# Nanobody mutations against a ubiquinone/menaquinone biosynthesis methyltransferase

The target is a ubiquinone/menaquinone biosynthesis methyltransferase from Rubripirellula.

Target sequence, possibly one domain of the protein: MVGVNGYDRIARFYRVMEWAAFGPHLNRSRVAILSDLPAVSRVLVLGDGDGRLLQRLCLEHPDATIVSVDQSPKMLELQRRRVKAIGGEDRAEWIQCDAIDFSPEPGRFDLLVTAYFLDCFTESQLETNLTKWLAGVRDGGCWYVVEFTRPASKLQRVVADPILWMMHAFFRWQTGLPNRSLVDLNPILGRLPIRMVKRQTRFCGMMTSRIYAKMPLTSSP

Starting nanobody, numbered sequentially along the chain: QVQLQESGGGLVQAGESLRLSCAASGGNLSRYVMGWFRQAPGKEREFVASIEWSDGTTYAMDFVKGRFTISRDNSKNTLYLQMNSLKPEDTAVYYCAAGFRNVPPGDERFYWYWGQGTQVTVSS

The predicted pose of the binder on its target:
Amino acid sequence: MVGVNGYDRIARFYRVMEWAAFGPHLNRSRVAILSDLPAVSRVLVLGDGDGRLLQRLCLEHPDATIVSVDQSPKMLELQRRRVKAIGGEDRAEWIQCDAIDFSPEPGRFDLLVTAYFLDCFTESQLETNLTKWLAGVRDGGCWYVVEFTRPASKLQRVVADPILWMMHAFFRWQTGLPNRSLVDLNPILGRLPIRMVKRQTRFCGMMTSRIYAKMPLTSSP
Amino acid sequence: QVQLQESGGGLVQAGESLRLSCAASGGNLSRYVMGWFRQAPGKEREFVASIEWSDGTTYAMDFVKGRFTISRDNSKNTLYLQMNSLKPEDTAVYYCAAGFRNVPPGDERFYWYWGQGTQVTVSS
């Protein structure tokens, strides 16, 4: 039986392995197609964590103002420090809030950013909250999404499925959350007024960056 | 990323013709609607005409119908605006833009990519 110290060593080993396996690729996917975004003035970022994407947004869009929502005060402090280091703090606002409780003003933003964020939620939570979050994006605005994905290619799945399984097992162990598998976003996304503009995959198809355009709502009786 | 560069602007006399060109690079244009907008001094930018890149379907505002013709050349990735019977009120900076299909025509909100503009001046 592995004792408390044994679990501690195993947990640290997996964190080191996760860092070694994903560190550079996570960030590369996070920023992979940011340069393909149109010019934006008002940006909403949900759950960016340590602020690397937030910092890059500040650099690439120097006239943009950014609202960053995160539940973790430690992550908000890291974000603030990264943005301050490049002189962008006057253009950013940090809100400590659970994203499920956050309701953006309709049409307020040109861009919504969710990087490695959507897999924190169940299918039911996404059905309810994606509509609410996207309502904050104006017509003709955009949504930048980065997520873990299961590759379409069977050859890539040979590599990806064991890694995704280990990731899921590690995440469940670390958080104590119930069984967490990748949510199939397609049915949910198909009901949203969005159109995919660009997609790029990395790391054997396991990491996918997407840009969506917010379309006008079709009229419906 | 689509990049757009206009050319062909200049000074002309009323009644004359001018052809504007917009060279596009980067990406597959068949997913886009290409359009011309113009901005006269002291006025808001206004839509002129658009063309669906994939099938060549055009849409133009009434104030330029019969005078302006939008066209494209797939082999050169180039959009054109043939402007005939020019009037002094046509004086403006003309912008080439790329936008999304299946949205209200001429709605500037859905054009993501823009050129820097070319000046057209029509003297009387």

All structures and effects on binding described here come from computation, and none was measured.

## Design 1: R109Y/F110W

Both mutations lay in the binder's CDR3. R109 formed a salt bridge with target D139, and F110 rested against target D139, G140, M215 and P216.

Predicted binding was much weaker than for the starting nanobody, which remained the baseline. The variant could not be placed reliably on the target. Tyrosine cannot supply the positive charge that paired with D139, and tryptophan may have crowded its site, but this design did not separate the two effects.

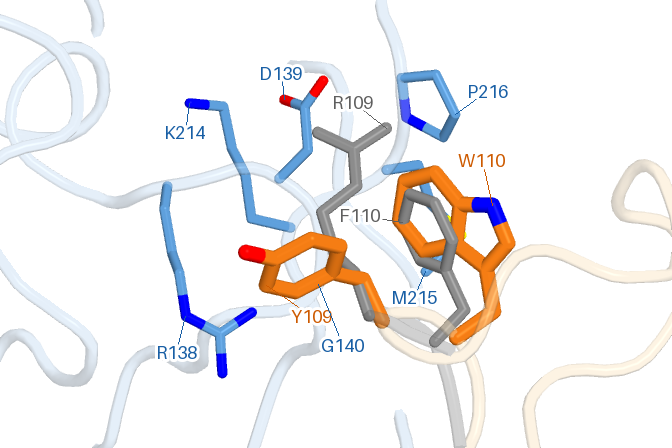
R109Y/F110W laid onto the earlier pose near target D139, G140, M215 and P216, with old side chains in gray, new ones in orange and target residues in blue. Dashes in these pictures mark polar contacts in a single prediction; the text follows the consensus of the predictions, so the two can differ.

## Design 2: V103G

Binder V103, in CDR3, only grazed target R195, M215 and P216.

The mutation was predicted to destabilize the complex severely and was dropped. No dependable binding arrangement emerged, and such light contacts hardly explain the size of the loss. Glycine permits many more backbone conformations than valine, so it may have loosened the loop in this sequence context.

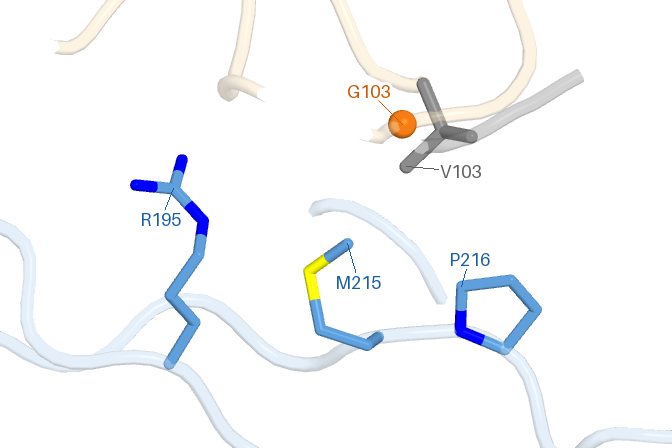
V103G beside target R195, M215 and P216.

## Design 3: R31T/N102G/F110A

In the binder's CDR1, R31 hydrogen-bonded to the backbone of target M196 and V197. In CDR3, N102 brushed target R195, while F110 covered target D139, G140, M215 and P216.

This design underperformed the baseline by a wide margin in silico and was discarded. Its position on the target was uncertain. All three side chains became smaller, which could have cost both hydrogen bonds and buried surface, though no single mutation could be blamed.

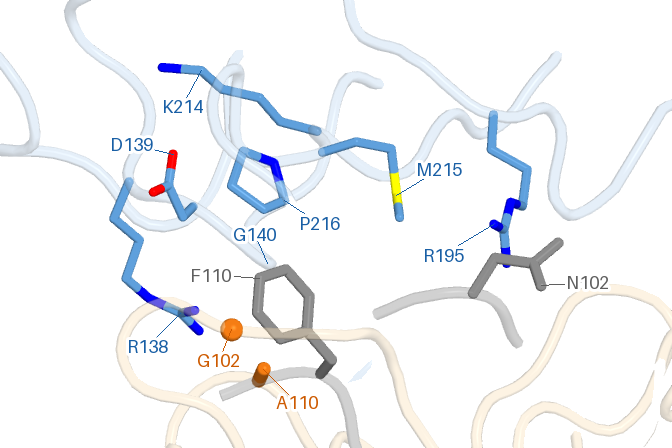
N102G and F110A near target D139, G140, R195, M215 and P216.

## Design 4: F100Y/Y113F

These mutations added a hydroxyl to one CDR3 ring and removed it from another. Binder F100 lay on a nonpolar patch made of target V197, A213 and M215, and binder Y113 made only glancing contact with target D36.

The pair was expected to reduce affinity sharply, so the baseline stood. There was no trustworthy complex to inspect. Burying a hydroxyl without a hydrogen-bond partner is costly, which may have mattered at position 100, but the change at 113 could also have contributed.

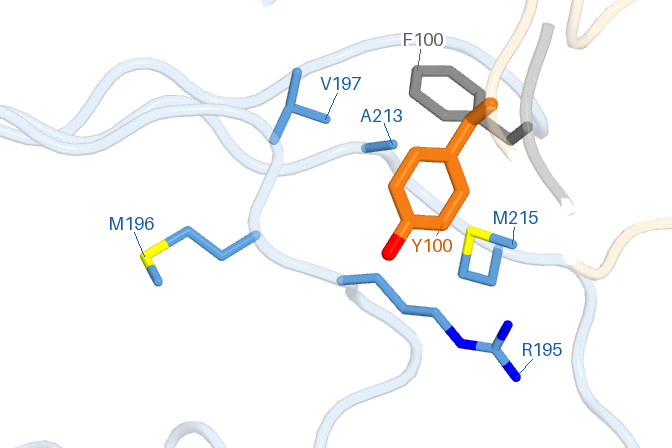
F100Y beside target V197, A213 and M215.

## Design 5: F110V

Here binder F110, whose ring spanned target D139, G140, M215 and P216, was replaced on its own.

Predicted binding was essentially unchanged, and the mutation was not kept. V110 reached only P216, and the nanobody shifted. Binder Q1 met target A39, F100 traded target M215 for P38, and R31 formed a salt bridge with target D36. Hydrogen bonds from binder R31 to target V197 and from binder R101 to target R195 disappeared. The gains apparently balanced the losses, suggesting that position 110 did not require an aromatic ring.

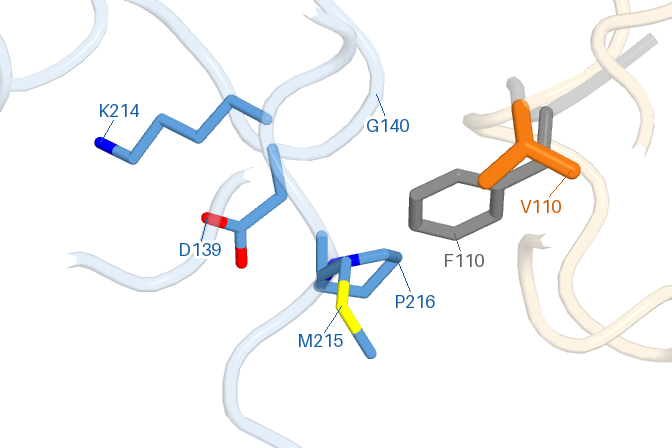
F110V near target D139, G140, M215 and P216.

## Design 6: F100W/N102V/V103G

Three closely spaced CDR3 residues changed. Binder F100 sat on target V197, A213 and M215, N102 lightly touched target R195, and V103 skimmed target R195, M215 and P216.

The combination was expected to enhance affinity and became the new baseline. In a shifted pose, W100 lay against target P38, C142, V197, I211 and A213. V102 contacted V197 and made a backbone hydrogen bond to R195, which binder R101 no longer did, while G103 stayed marginally in touch with M215. Binder W112 gained contact with target V40 and D110.

The larger indole plausibly covered the nonpolar strand surface better, though its contribution was not isolated. V103G had been strongly unfavorable alone, so its effect may depend on the neighboring residues.

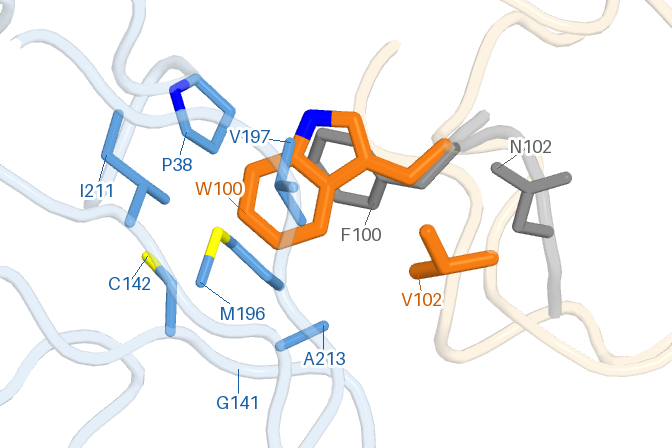
F100W and N102V near target P38, C142, V197, I211 and A213, with the old binder laid onto the new pose.

## Design 7: R31Y/W100D/W112Y

In the new baseline, binder R31 formed a salt bridge with target D36. W100 occupied the patch around target C142, V197 and A213, and CDR3 residue W112 nestled against target P38, V40, D110, R138, G141 and C142.

Predicted binding was far weaker, and the design was rejected. It gave no credible pose. Aspartate at 100 would bring a charge onto a nonpolar surface, and tyrosine at 112 offers less area than tryptophan. Either could have hurt, as could the change at 31.

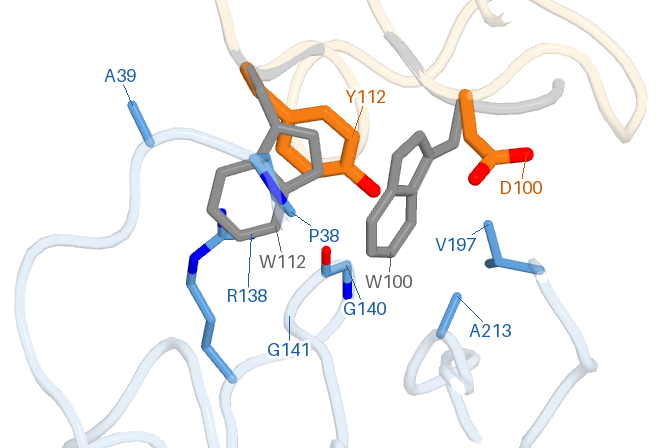
W100D and W112Y laid onto the earlier pose near target P38, R138, G141, V197 and A213.

## Design 8: G106D/F110V

Binder G106, in CDR3, had no persistent contact with the target. F110 now leaned on target G140, M215 and P216.

These mutations were predicted to destabilize the complex greatly, and neither was adopted here. D106 found no steady partner, V110 retained only P216, and binder V102 moved from target V197 to A213. The contacts do not readily explain so large a loss. Because F110V had been neutral in the starting nanobody, G106D is the likelier cause, perhaps because the loop needs a backbone shape that favors glycine.

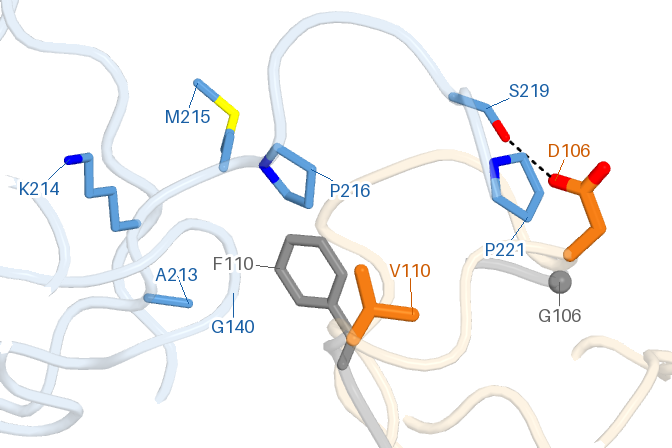
G106D/F110V near target G140, M215, P216, S219 and P221.

## Design 9: G103N/Y113F

Binder G103 made faint contact with target M215. Y113 lay against target P38 and hydrogen-bonded to the backbone of target A39.

The design fell far short of the baseline in silico and was set aside. F113 kept the P38 contact but lost the hydrogen bond, and N103 had no lasting partner. Binder W100 also lost target I211, while V102 exchanged target V197 for M215. The missing hydroxyl offers a simple explanation, but asparagine may also have reshaped the loop. Both designs containing Y113F fared badly, although neither tested it alone.

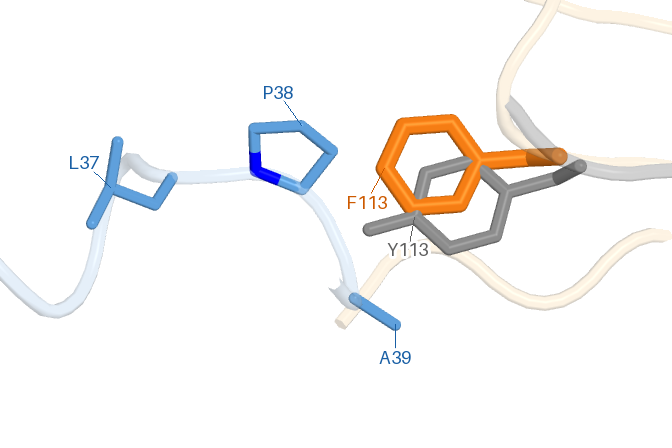
Y113F beside target L37, P38 and A39.

## Design 10: R109Y

Binder R109 lay along target D139, formed a salt bridge with it and made a backbone hydrogen bond to target R138.

This single mutation was expected to reduce affinity drastically, so arginine stayed. As in design 1, no reliable placement was found. This time the loss could be assigned to position 109, probably because a neutral, rigid ring cannot replace a long, positively charged side chain beside an aspartate.

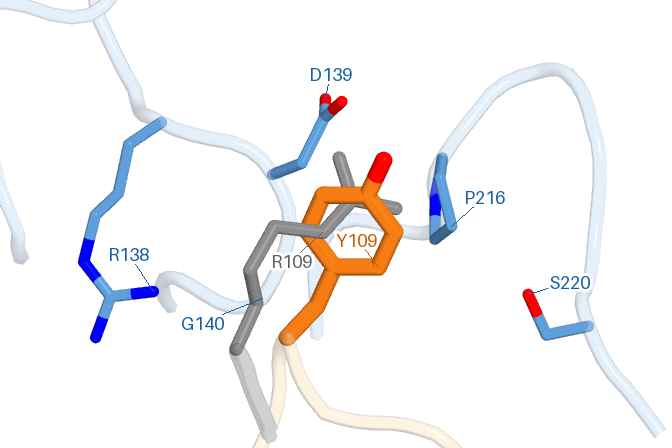
R109Y near target R138, D139, G140 and P216.

## Design 11: R31L/F110V

Binder R31 contacted target D36 and paired with its charge, while F110 lay over target G140, M215 and P216.

Predicted binding was stronger, and both mutations entered the baseline. L31 gave up the salt bridge but fitted against target D36 and K198, and V110 again touched only P216. Binder R101 regained its backbone hydrogen bond to target R195, R109 hydrogen-bonded to the backbone of target T218, and V102 moved from target V197 to A213.

Leucine may suit the aliphatic stem of K198 while avoiding a nearby like charge. The earlier neutral result for F110V points toward R31L as the source of the gain, but that result came from a different background.

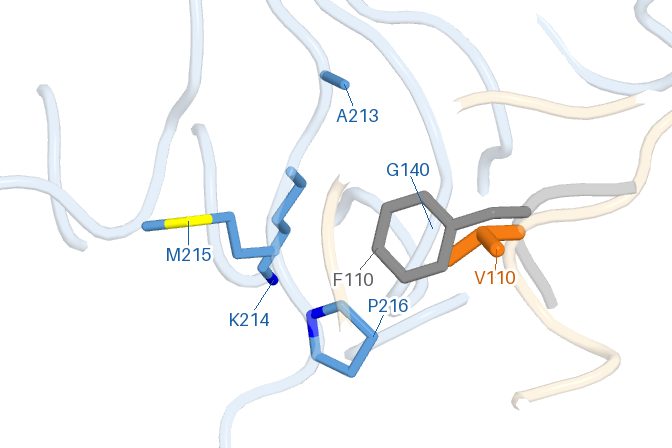
F110V near target G140, M215 and P216.

## Design 12: L31G/V102A

Binder L31 rested on target D36 and K198, and V102 on target R195 and A213.

The design underperformed the baseline in silico and was not carried forward. G31 had no steady contact, and A102 only skimmed target R195, A213, M215 and P216. Binder D107 also lost contact with target S220. Trimming both nonpolar side chains probably left too little surface buried, although their separate costs are unknown.

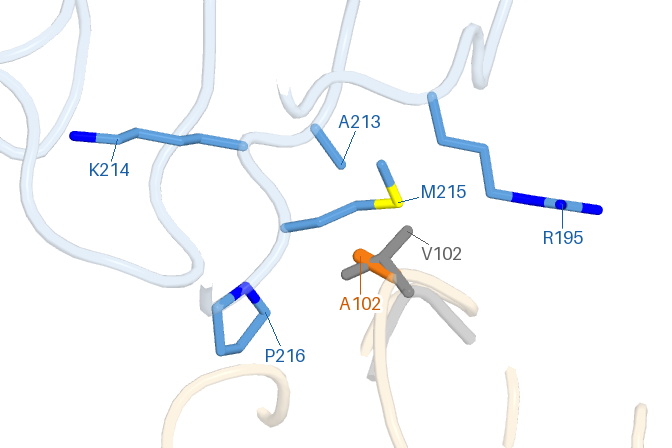
V102A near target R195, A213, M215 and P216.

## Design 13: V102L/W112I/Y113I

Binder V102 contacted target R195 and A213. W112 fitted among target P38, V40, D110, R138, G141 and C142, while Y113 lay against target P38 and A39 and hydrogen-bonded to the A39 backbone.

The mutations were predicted to destabilize the complex substantially, and the baseline was retained. I112 reached only P38 and G140, I113 only P38, and L102 made just a backbone hydrogen bond to R195. Binder R109 lost its hydrogen bond to target R138 and its close fit against D139. New contacts from binder Q1 and W100 evidently did not compensate. Hydrophobicity alone seems insufficient here, since isoleucine has neither the broad face nor the hydrogen-bonding group of the rings it replaced.

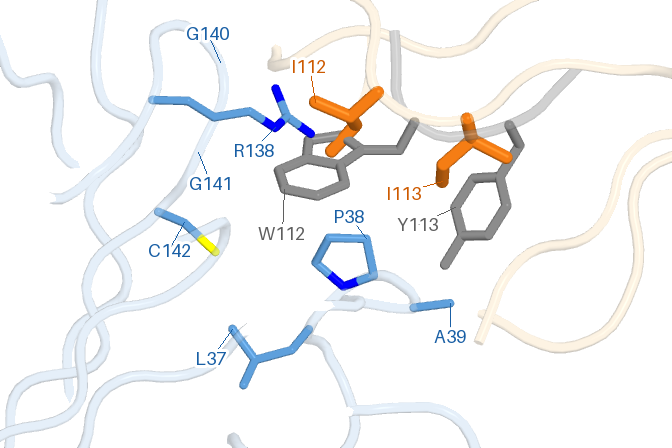
W112I and Y113I near target P38, A39, R138, G140, G141 and C142.

## Design 14: V33A

Binder V33, in CDR1, made no sustained contact with the target.

The mutation was expected to enhance affinity and was kept. A33 did not engage the target either, but other residues adjusted. Binder L31 gained target V197, W100 hydrogen-bonded to the backbone of target G140, and R101 switched its hydrogen bond from target R195 to the V197 backbone. W100 lost target I211, and V102 lost target A213. The effect was presumably indirect, with the smaller side chain perhaps letting CDR1 and CDR3 settle differently.

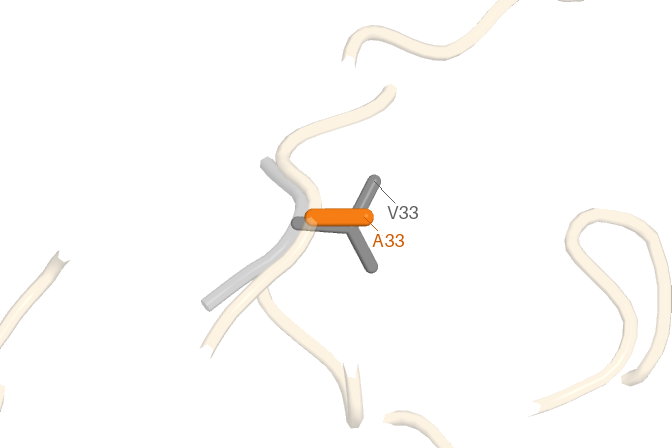
V33A, with no target residue close enough to be drawn.

## The final design

Design 14 was the best overall, carrying R31L/V33A/F100W/N102V/V103G/F110V. Its predicted binding was much stronger than that of the starting nanobody, and its interface was modelled with confidence.

Final sequence: QVQLQESGGGLVQAGESLRLSCAASGGNLSLYAMGWFRQAPGKEREFVASIEWSDGTTYAMDFVKGRFTISRDNSKNTLYLQMNSLKPEDTAVYYCAAGWRVGPPGDERVYWYWGQGTQVTVSS

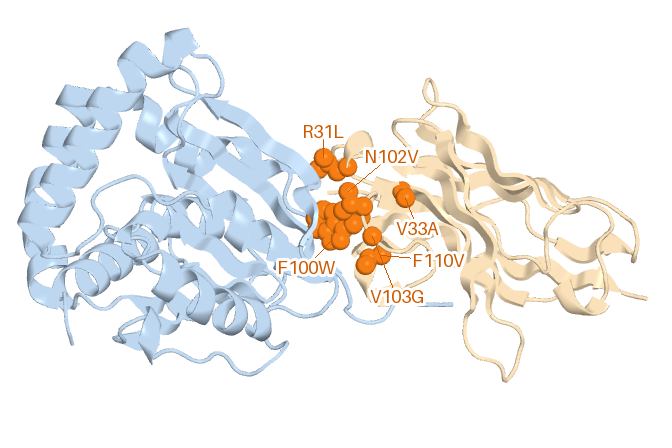
The final complex, with the target in pale blue, the binder in pale orange and side chains that differ from the start as orange spheres.

## What this target wants from a binder

The predictions favored an interface carried mainly by CDR3, with broad aromatic side chains at its center. Binder W100 covered target P38, C142, V197 and A213, W112 filled the neighboring site around target V40, R138 and G141, and both hydrogen-bonded to the backbone of target G140. Y113 added a ring against target P38 and a hydrogen bond to A39. The clearest single preference was for arginine at binder position 109, opposite target D139.

Around this core, the predictions favored moderate nonpolar side chains: leucine at 31 against target D36, V197 and K198, and valine at 102 against target R195. Valine sufficed at 110, beside target P216. Away from the target, alanine was preferred to valine at 33.

The predictions argued against replacing R109 with tyrosine, and against glycine at 103 without the accompanying changes at 100 and 102. Evidence from combined mutations also suggested avoiding a charge at 100, a smaller residue at 112, loss of the hydroxyl at 113, aspartate at 106, and trimming 31 and 102 together.